Researcher: The site on this HicB-like antitoxin domain from the Terrabacteria group mixes greasy strand residues with exposed backbone and acidic side chains. How can a 73-residue minibinder cover the first while satisfying the rest?

Target: MKYAVVYERTPNNYCAYAPDLPGCISTGKTWDDVREMIQEAITFHLEDMAENGEPVLLPRMSVGDAMAYHVESLSQAGEDIPDLETTFGTVEVEVATATSTAAPA

Starting binder: PPEGFRVEVRVEDGRVYVYYEIDGRPGVLAPRLPRRVPEREVERLREWLEEDPDEEDLRRKLSILRRAGFEEV

Co-folded model of the target and the binder:
């Protein structure tokens, strides 16, 4: 599954969140750090939902949808939210299904 | 002046709350969906919010939290 991710620079750190997974945010001290951390955060988020019997939130937004969400959200916030740098991408996560490891020798 | 804003991350019943005060106006942000959060994620969020005591930067980060699915409670 591929989730769209929004990465934003802040003055001394970086953050990333997945719009399809409300509350799923990670931070890091470098771009590489935050990319790793958001992948772990998404994985944990989905596993926790599955372990609790909650409906797993499937990816619904493309990168383009995440860009539109970003712009719309800034407009709704009203004022003067100076972006420093914003980048968009995807994070691929594999939810363990009981299938994948048939490896005949 | 050193004060015009405050921020504090708390965890209550496994749910993360971001308490803040800007210009004497308090608020609390929390994720819309209650969820367990690993302590290391709480620590990273706390560091991110507390590392920049600048009011403009706090406003930026609160805006990011809202975009990430936190809401006023």
């Amino acid at each position: 599954m591929k989730y769209a991710v929004v990465y934003e620079r802040t003055p001394n750190n970086y953050c990333a969140y997945a719009p399809d997974l409300p509350g799923c945010i990670s931070t890091g001290k470098t771009w590489d750090d935050v990319r790793e951390m958001i992948q772990e955060a998404i994985t944990f988020h989905l596993e926790d939902m599955a372990e609790n019997g909650e409906p797993v939130l499937l990816p619904r937004m493309s990168v383009g949808d995440a860009m539109a969400y970003h712009v719309e959200s800034l407009s709704q916030a009203g004022e003067d939210i100076p972006d420093l740098e914003t980048t968009f991408g995807t994070v691929e996560v594999e939810v363990a299904t009981a299938t994948s490891t048939a490896a005949p020798a | 002046p050193p004060e015009g804003f405050r921020v504090e991350v708390r965890v209550e019943d496994g749910r993360v709350y971001v308490y803040y005060e800007i210009d004497g106006r308090p608020g609390v942000l929390a994720p819309r969906l209650p969820r367990r959060v690993p302590e290391r994620e709480v620590e990273r969020l706390r560091e991110w919010l507390e590392e920049d005591p600048d009011e403009e930067d706090l406003r930026r980060k609160l805006s990011i939290l809202r975009r990430a699915g936190f809401e006023e409670v």

Modeller: Every structure and binding effect here is a model's plausible guess, computed rather than measured. We compare each mutant with the reference, the best design so far.

Researcher: Take the binder with serine in place of Pro1, methionine in place of Val37 and lysine in place of Arg44. Only Arg44, in the first helix, has steady contacts, with target Thr27 and Met37.

Modeller: This is predicted to improve binding and becomes the reference. Lys44 keeps the backbone hydrogen bond to target Thr27, and the new methionine grazes target Gly23 and Ile25. No single mutation clearly explains the gain.

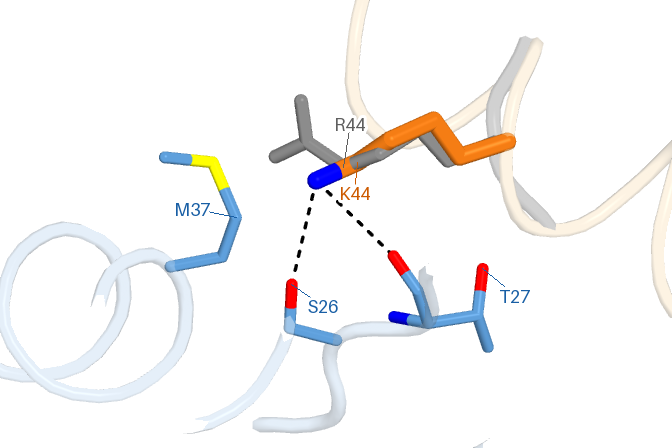
Lysine in place of Arg44 near target Thr27 and Met37, with the old side chain gray, the new orange and target residues blue. The close-ups each come from a single predicted structure, whose polar contacts are dashed; the text goes by what most predictions agree on, which may be fewer bonds.

Researcher: In the second helix, what about alanine in place of Ile64 and glutamate in place of Arg67? Ile64 rests on target Glu8, Cys15 and Tyr17; Arg67's contacts include a salt bridge to Glu8.

Modeller: The pair is predicted to be harmless, without displacing the reference. Ala64 loses packing and Glu67 faces a like charge, but Glu67's hydrogen bonds to target Tyr17 and His70 may compensate, as may binder Arg60 pairing with Glu8.

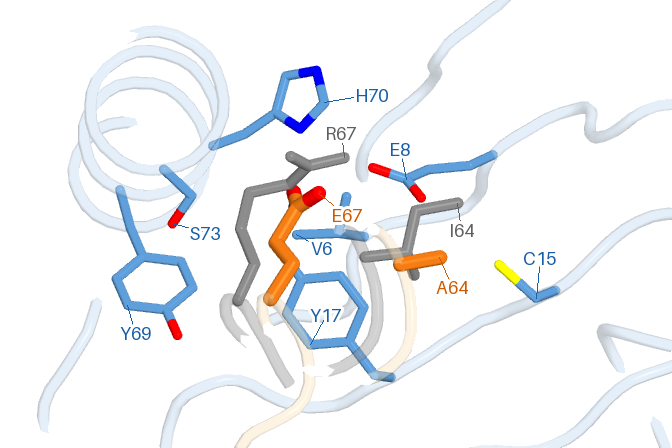
Alanine in place of Ile64 and glutamate in place of Arg67, near target Glu8, Tyr17 and His70.

Researcher: And methionine in place of both Arg35 and Trp48, with glycine in place of Arg60? Loop residue Arg35 pairs with target Asp48 and Glu54. Trp48 covers the target's strands and hydrogen-bonds to Thr10, while Arg60 binds the target's Pro82 backbone.

Modeller: That is predicted to impair binding. Those salt bridges and hydrogen bonds vanish, and Met48 covers less surface; any of these losses could matter.

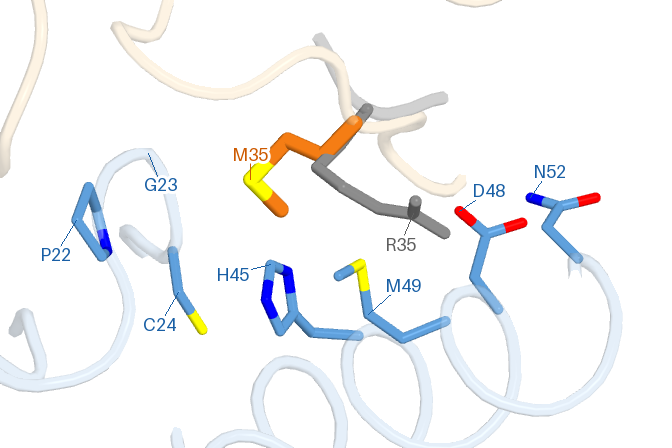
Methionine in place of Arg35, near target Gly23, His45 and Asp48.

Researcher: Consider glutamine in place of Glu41, which hydrogen-bonds to target Ser26, and aspartate in place of Glu51, which has no lasting contact.

Modeller: The mutant comes out ahead in the prediction and is our new reference. Gln41 keeps Ser26 and adds a hydrogen bond to the target's Met37 backbone, while Asp51 stays free. An amide can donate hydrogen bonds as well as accept them, which may help.

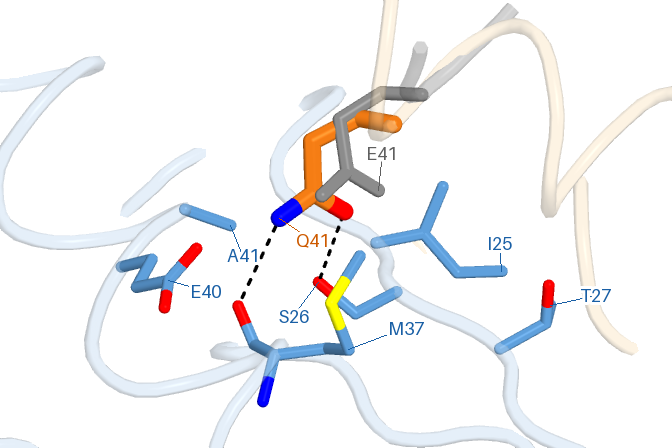
Glutamine in place of Glu41, near target Ser26 and Met37.

Researcher: What of tyrosine in place of Trp48, phenylalanine in place of Ile64 and alanine in place of Arg66? The first two lie on the target's strands; Arg66 just brushes target Tyr69.

Modeller: Together they are predicted to diminish binding. Phe64 still packs against the strands and Ala66 touches nothing. Tyr48, like methionine, loses target Thr10 and Ile25, suggesting that tryptophan's broad ring and NH donor fit better.

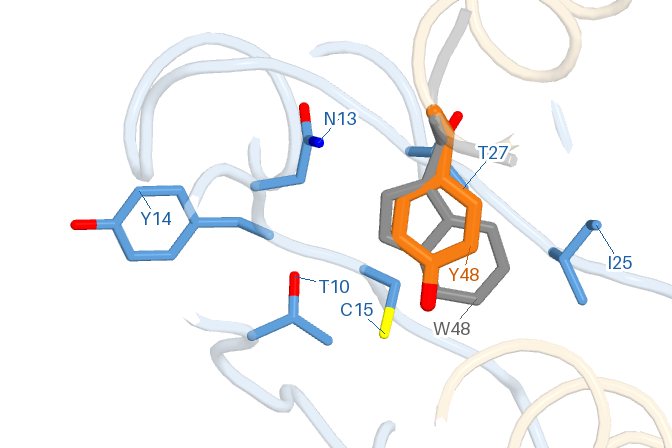
Tyrosine in place of Trp48, near target Thr10, Cys15 and Ile25.

Researcher: Suppose we put leucine in place of Ile64, glycine in place of Ala68 and alanine in place of Gly69. Ala68, like Ile64, touches target Tyr17, and also Ile25; Gly69 skims target Pro22 and Gly23.

Modeller: The combination is predicted to be harmful. Ala69 meets target Pro22, but Leu64 and Gly68 both leave Tyr17, and Gly68 leaves Ile25 too. Thinner hydrophobic cover is a likely cause.

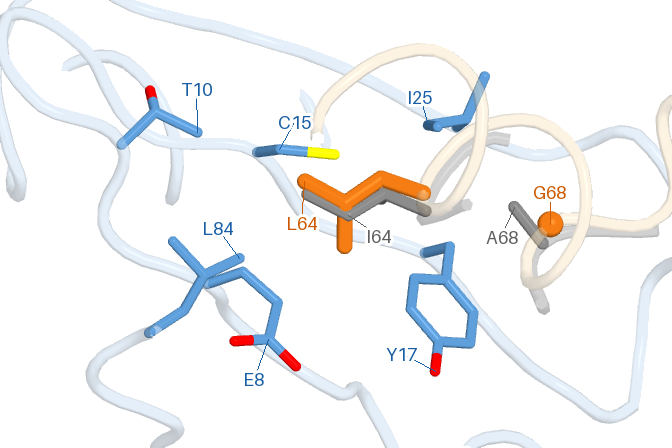
Leucine in place of Ile64 and glycine in place of Ala68, near target Tyr17 and Ile25.

Researcher: How about glutamine in place of Arg40, which pairs with target Glu40, and glutamate in place of Ile64, over target Glu8, Cys15 and Tyr17?

Modeller: This comes out behind in the prediction. Gln40 loses the salt bridge, while Glu64 gives up Cys15 and Tyr17 and sits beside the target's acidic Glu8. Both changes plausibly hurt.

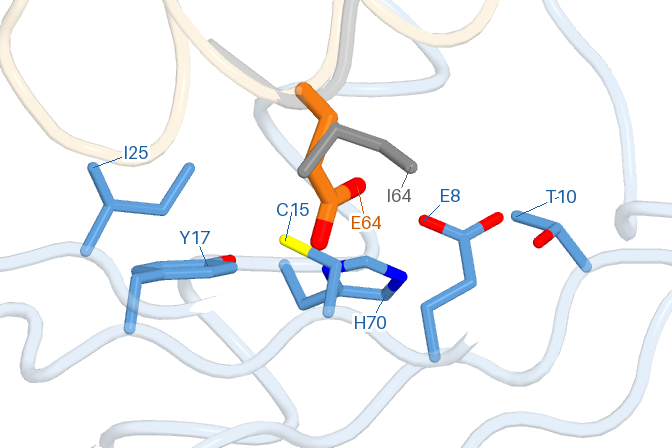
Glutamate in place of Ile64, near target Glu8, Cys15 and Tyr17.

Researcher: Take glutamine in place of Glu47, asparagine in place of Arg59 and tyrosine in place of Phe70. The first two graze target Lys29 and Ile81 respectively; Phe70 rests on target Gly23 and Ile25.

Modeller: Predicted binding hardly moves, so the reference stands. Gln47 loses its contact, Asn59 settles against Ile81 and Tyr70 keeps only Gly23. These small shifts may cancel.

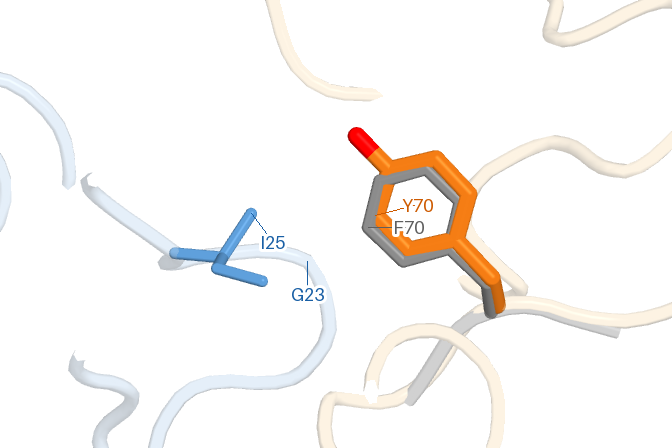
Tyrosine in place of Phe70, near target Gly23 and Ile25.

Researcher: What about lysine in place of Leu65 and glycine in place of Ala68, both touching target Ile25?

Modeller: They are predicted to impair binding severely. Lys65 still meets Ile25, bringing charge to a greasy surface. Gly68 keeps its backbone bond to target Gly23 but loses its packing. Probably both degrade this hydrophobic patch.

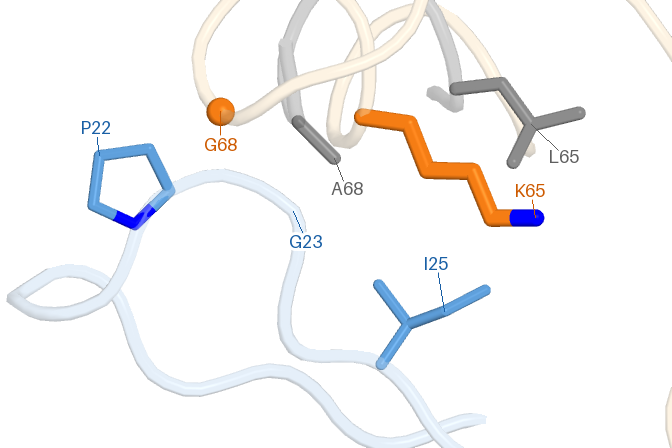
Lysine in place of Leu65 and glycine in place of Ala68 near target Gly23 and Ile25, with the old binder laid onto the new pose.

Researcher: And lysine in place of Arg32, which touches target Pro22, with arginine in place of Gln41, the partner of target Ser26 and Met37?

Modeller: That is predicted to be harmless but no gain, so we keep the reference. Lys32 loses contact. Arg41 hydrogen-bonds to the target's Ile25 backbone instead, perhaps an even trade.

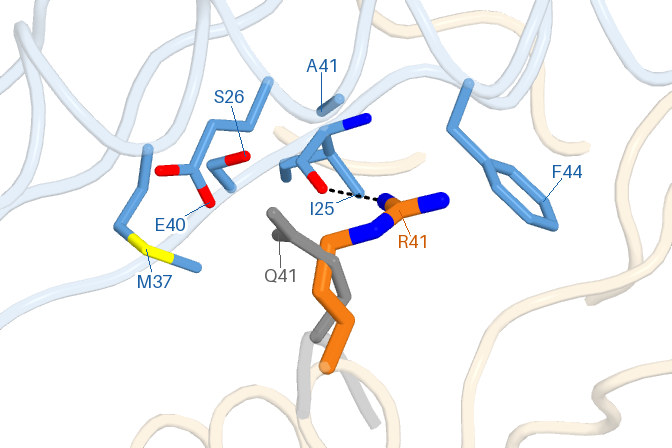
Arginine in place of Gln41, near target Ile25, Ser26 and Met37.

Researcher: Consider alanine in place of Pro38, tyrosine in place of Gln41 and glutamine in place of Asp57. Their target partners are, respectively, Phe44, Ser26 with Met37, and Pro11.

Modeller: The prediction puts this mutant behind. Ala38 scarcely reaches Phe44, Gln57 keeps Pro11, and Tyr41 drops Ser26 but gains hydrogen bonds along the target's helix. The contacts leave the cause unclear.

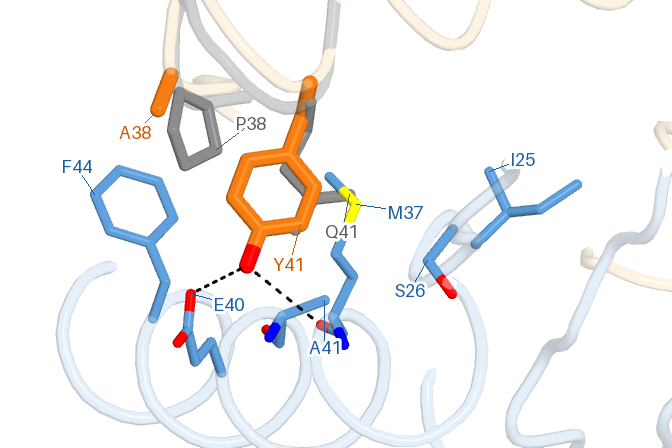
Tyrosine in place of Gln41 and alanine in place of Pro38, near target Ser26, Glu40 and Phe44.

Researcher: What of isoleucine in place of Arg59, leucine in place of Arg67 and tyrosine in place of Ala68? Arg59 brushes target Ile81, Arg67 pairs with target Glu8, and Ala68 sits on target Tyr17 and Ile25.

Modeller: These are predicted to diminish binding. Ile59 loses contact, and Leu67 loses the polar links, whereas glutamate made new ones. Tyr68 reaches Glu8, but its bulk may shift the binder, whose loop loses contacts.

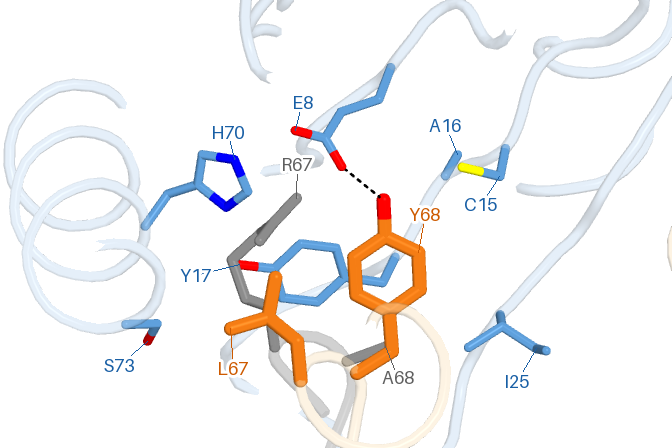
Tyrosine in place of Ala68 and leucine in place of Arg67, near target Glu8, Tyr17 and Ile25.

Researcher: Suppose we have tryptophan in place of Pro38, which lies on target Phe44, and alanine in place of Asp52, a loop residue without steady contacts.

Modeller: This is predicted to boost binding, and it becomes the reference. Trp38 packs against target Ile25, binder Arg40 takes over Phe44, and Ala52 stays free. Added hydrophobic cover may help, though removing an acid near an acidic target could too.

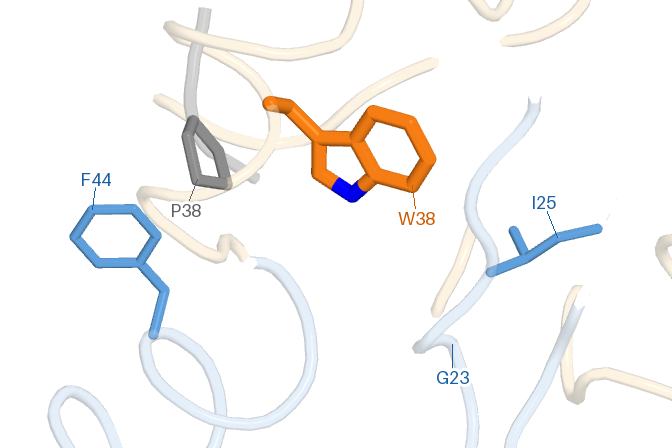
Tryptophan in place of Pro38, near target Ile25 and Phe44.

Researcher: How about valine in place of Lys44, glutamate in place of Pro53 and lysine in place of Arg60? Lys44 touches target Thr27 and Met37, Pro53 target Pro11, and Arg60 target Ile81, Pro82 and Leu84.

Modeller: They are predicted to be harmful. Val44 and Glu53 keep their partners, but Lys60 loses all of its own, suggesting that charge cannot replace arginine's reach and hydrogen bonding.

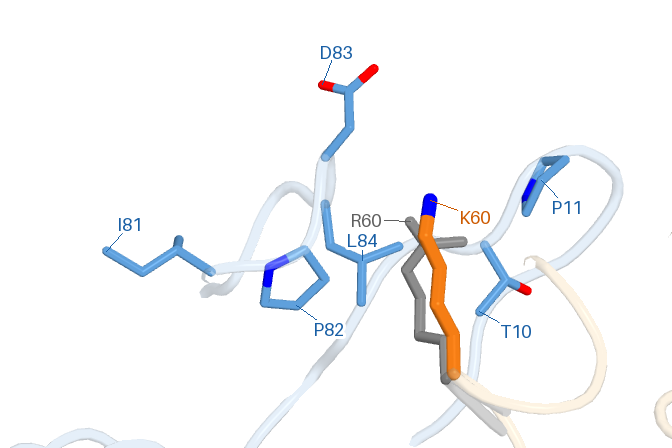
Lysine in place of Arg60, near target Ile81, Pro82 and Leu84.

Researcher: And leucine in place of Lys44, beside target Thr27 and Met37, with glutamine in place of Lys61, which rests on target Thr10?

Modeller: Binding is predicted to diminish. Leu44 keeps its contacts, while Gln61 leaves Thr10. That loss may matter, as may shedding positive charge against an acidic target.

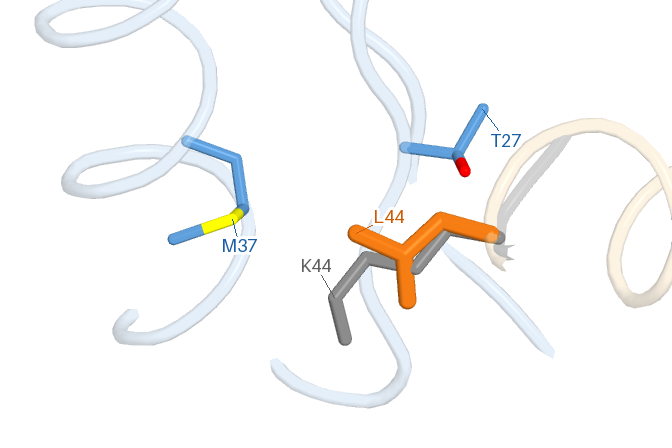
Leucine in place of Lys44, near target Thr27 and Met37.

Researcher: Take methionine in place of Arg59 and tyrosine in place of Lys61, which touch target Ile81 and Thr10 respectively.

Modeller: This comes out behind in the prediction. Tyr61 keeps Thr10 and adds target Pro11, but Met59 loses contact and binder Trp38 leaves target Ile25. Lost positive charge may again contribute.

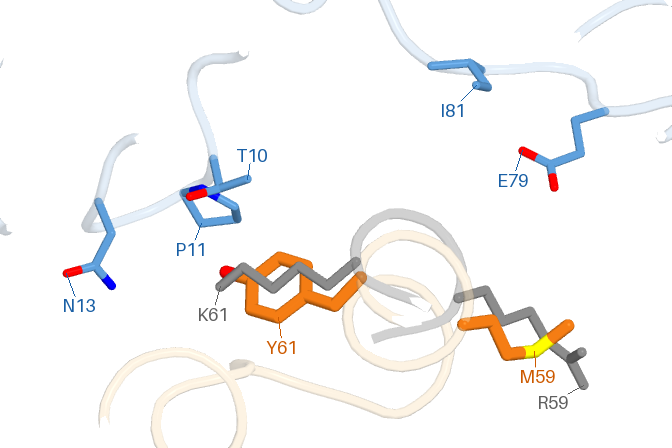
Tyrosine in place of Lys61 and methionine in place of Arg59, near target Thr10, Pro11 and Ile81.

Researcher: What about phenylalanine in place of Leu45, backbone-bonded to target Thr27, and asparagine in place of Pro53, on target Pro11?

Modeller: The pair is predicted to be harmless, and the reference stays. Phe45 keeps that bond, while Asn53 swaps Pro11 for a hydrogen bond to target Asn12, apparently a fair exchange.

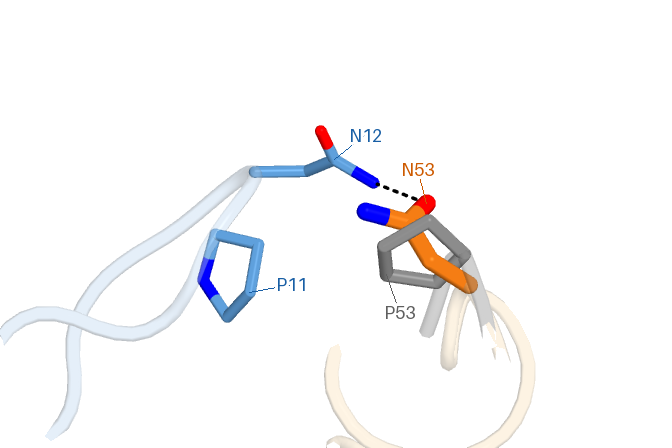
Asparagine in place of Pro53, near target Pro11 and Asn12.

Researcher: And histidine in place of Asp51, backbone-bonded to target Asn12, with tyrosine in place of Arg60, which holds target Ile81, Pro82 and Leu84?

Modeller: That is predicted to impair binding. His51 only grazes Asn12. Tyr60 finds target Glu8 but loses Ile81, Leu84 and the Pro82 hydrogen bond, probably loosening the hold on that loop.

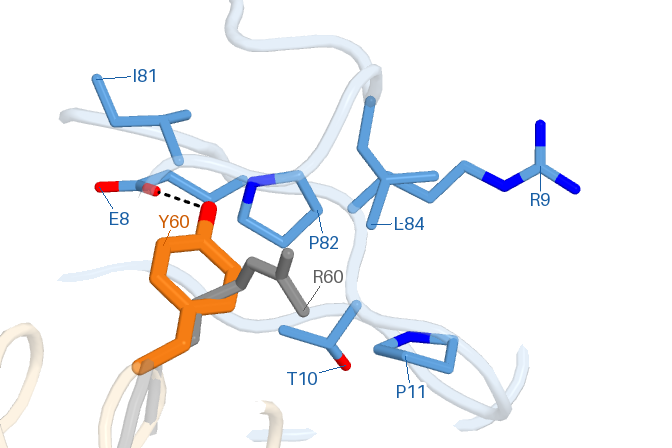
Tyrosine in place of Arg60, near target Glu8, Pro82 and Leu84.

Researcher: Which design is best overall?

Modeller: The reference carrying Ser1, Met37, Trp38, Gln41, Lys44, Asp51 and Ala52. It is predicted to bind far better than the start, with a confidently modelled interface.

Final binder: SPEGFRVEVRVEDGRVYVYYEIDGRPGVLAPRLPRRMWERQVEKLREWLEDAPDEEDLRRKLSILRRAGFEEV

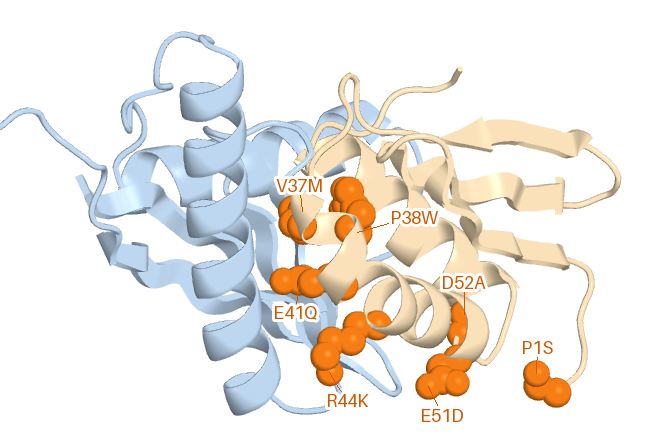
The final complex, with the target pale blue, the binder pale orange and side chains that differ from the start as orange spheres.

Researcher: So what does this target want?

Modeller: Every mutant combines changes, so single positions remain inferences. The predictions favor hydrophobic cover of the target's strands around Cys15, Tyr17 and Ile25, from binder Trp38, Trp48, Ile64, Leu65 and a small Ala68. Around that, they favor a hydrogen-bond donor such as glutamine at binder position 41, arginine at 60 for the target's Pro82 loop, lysines at 44 and 61, and a polar side chain at 67. They disfavor charge at 64 or 65, glycine or bulk at 68, a smaller residue at 48, and stripping away the basic residues that face this acidic target.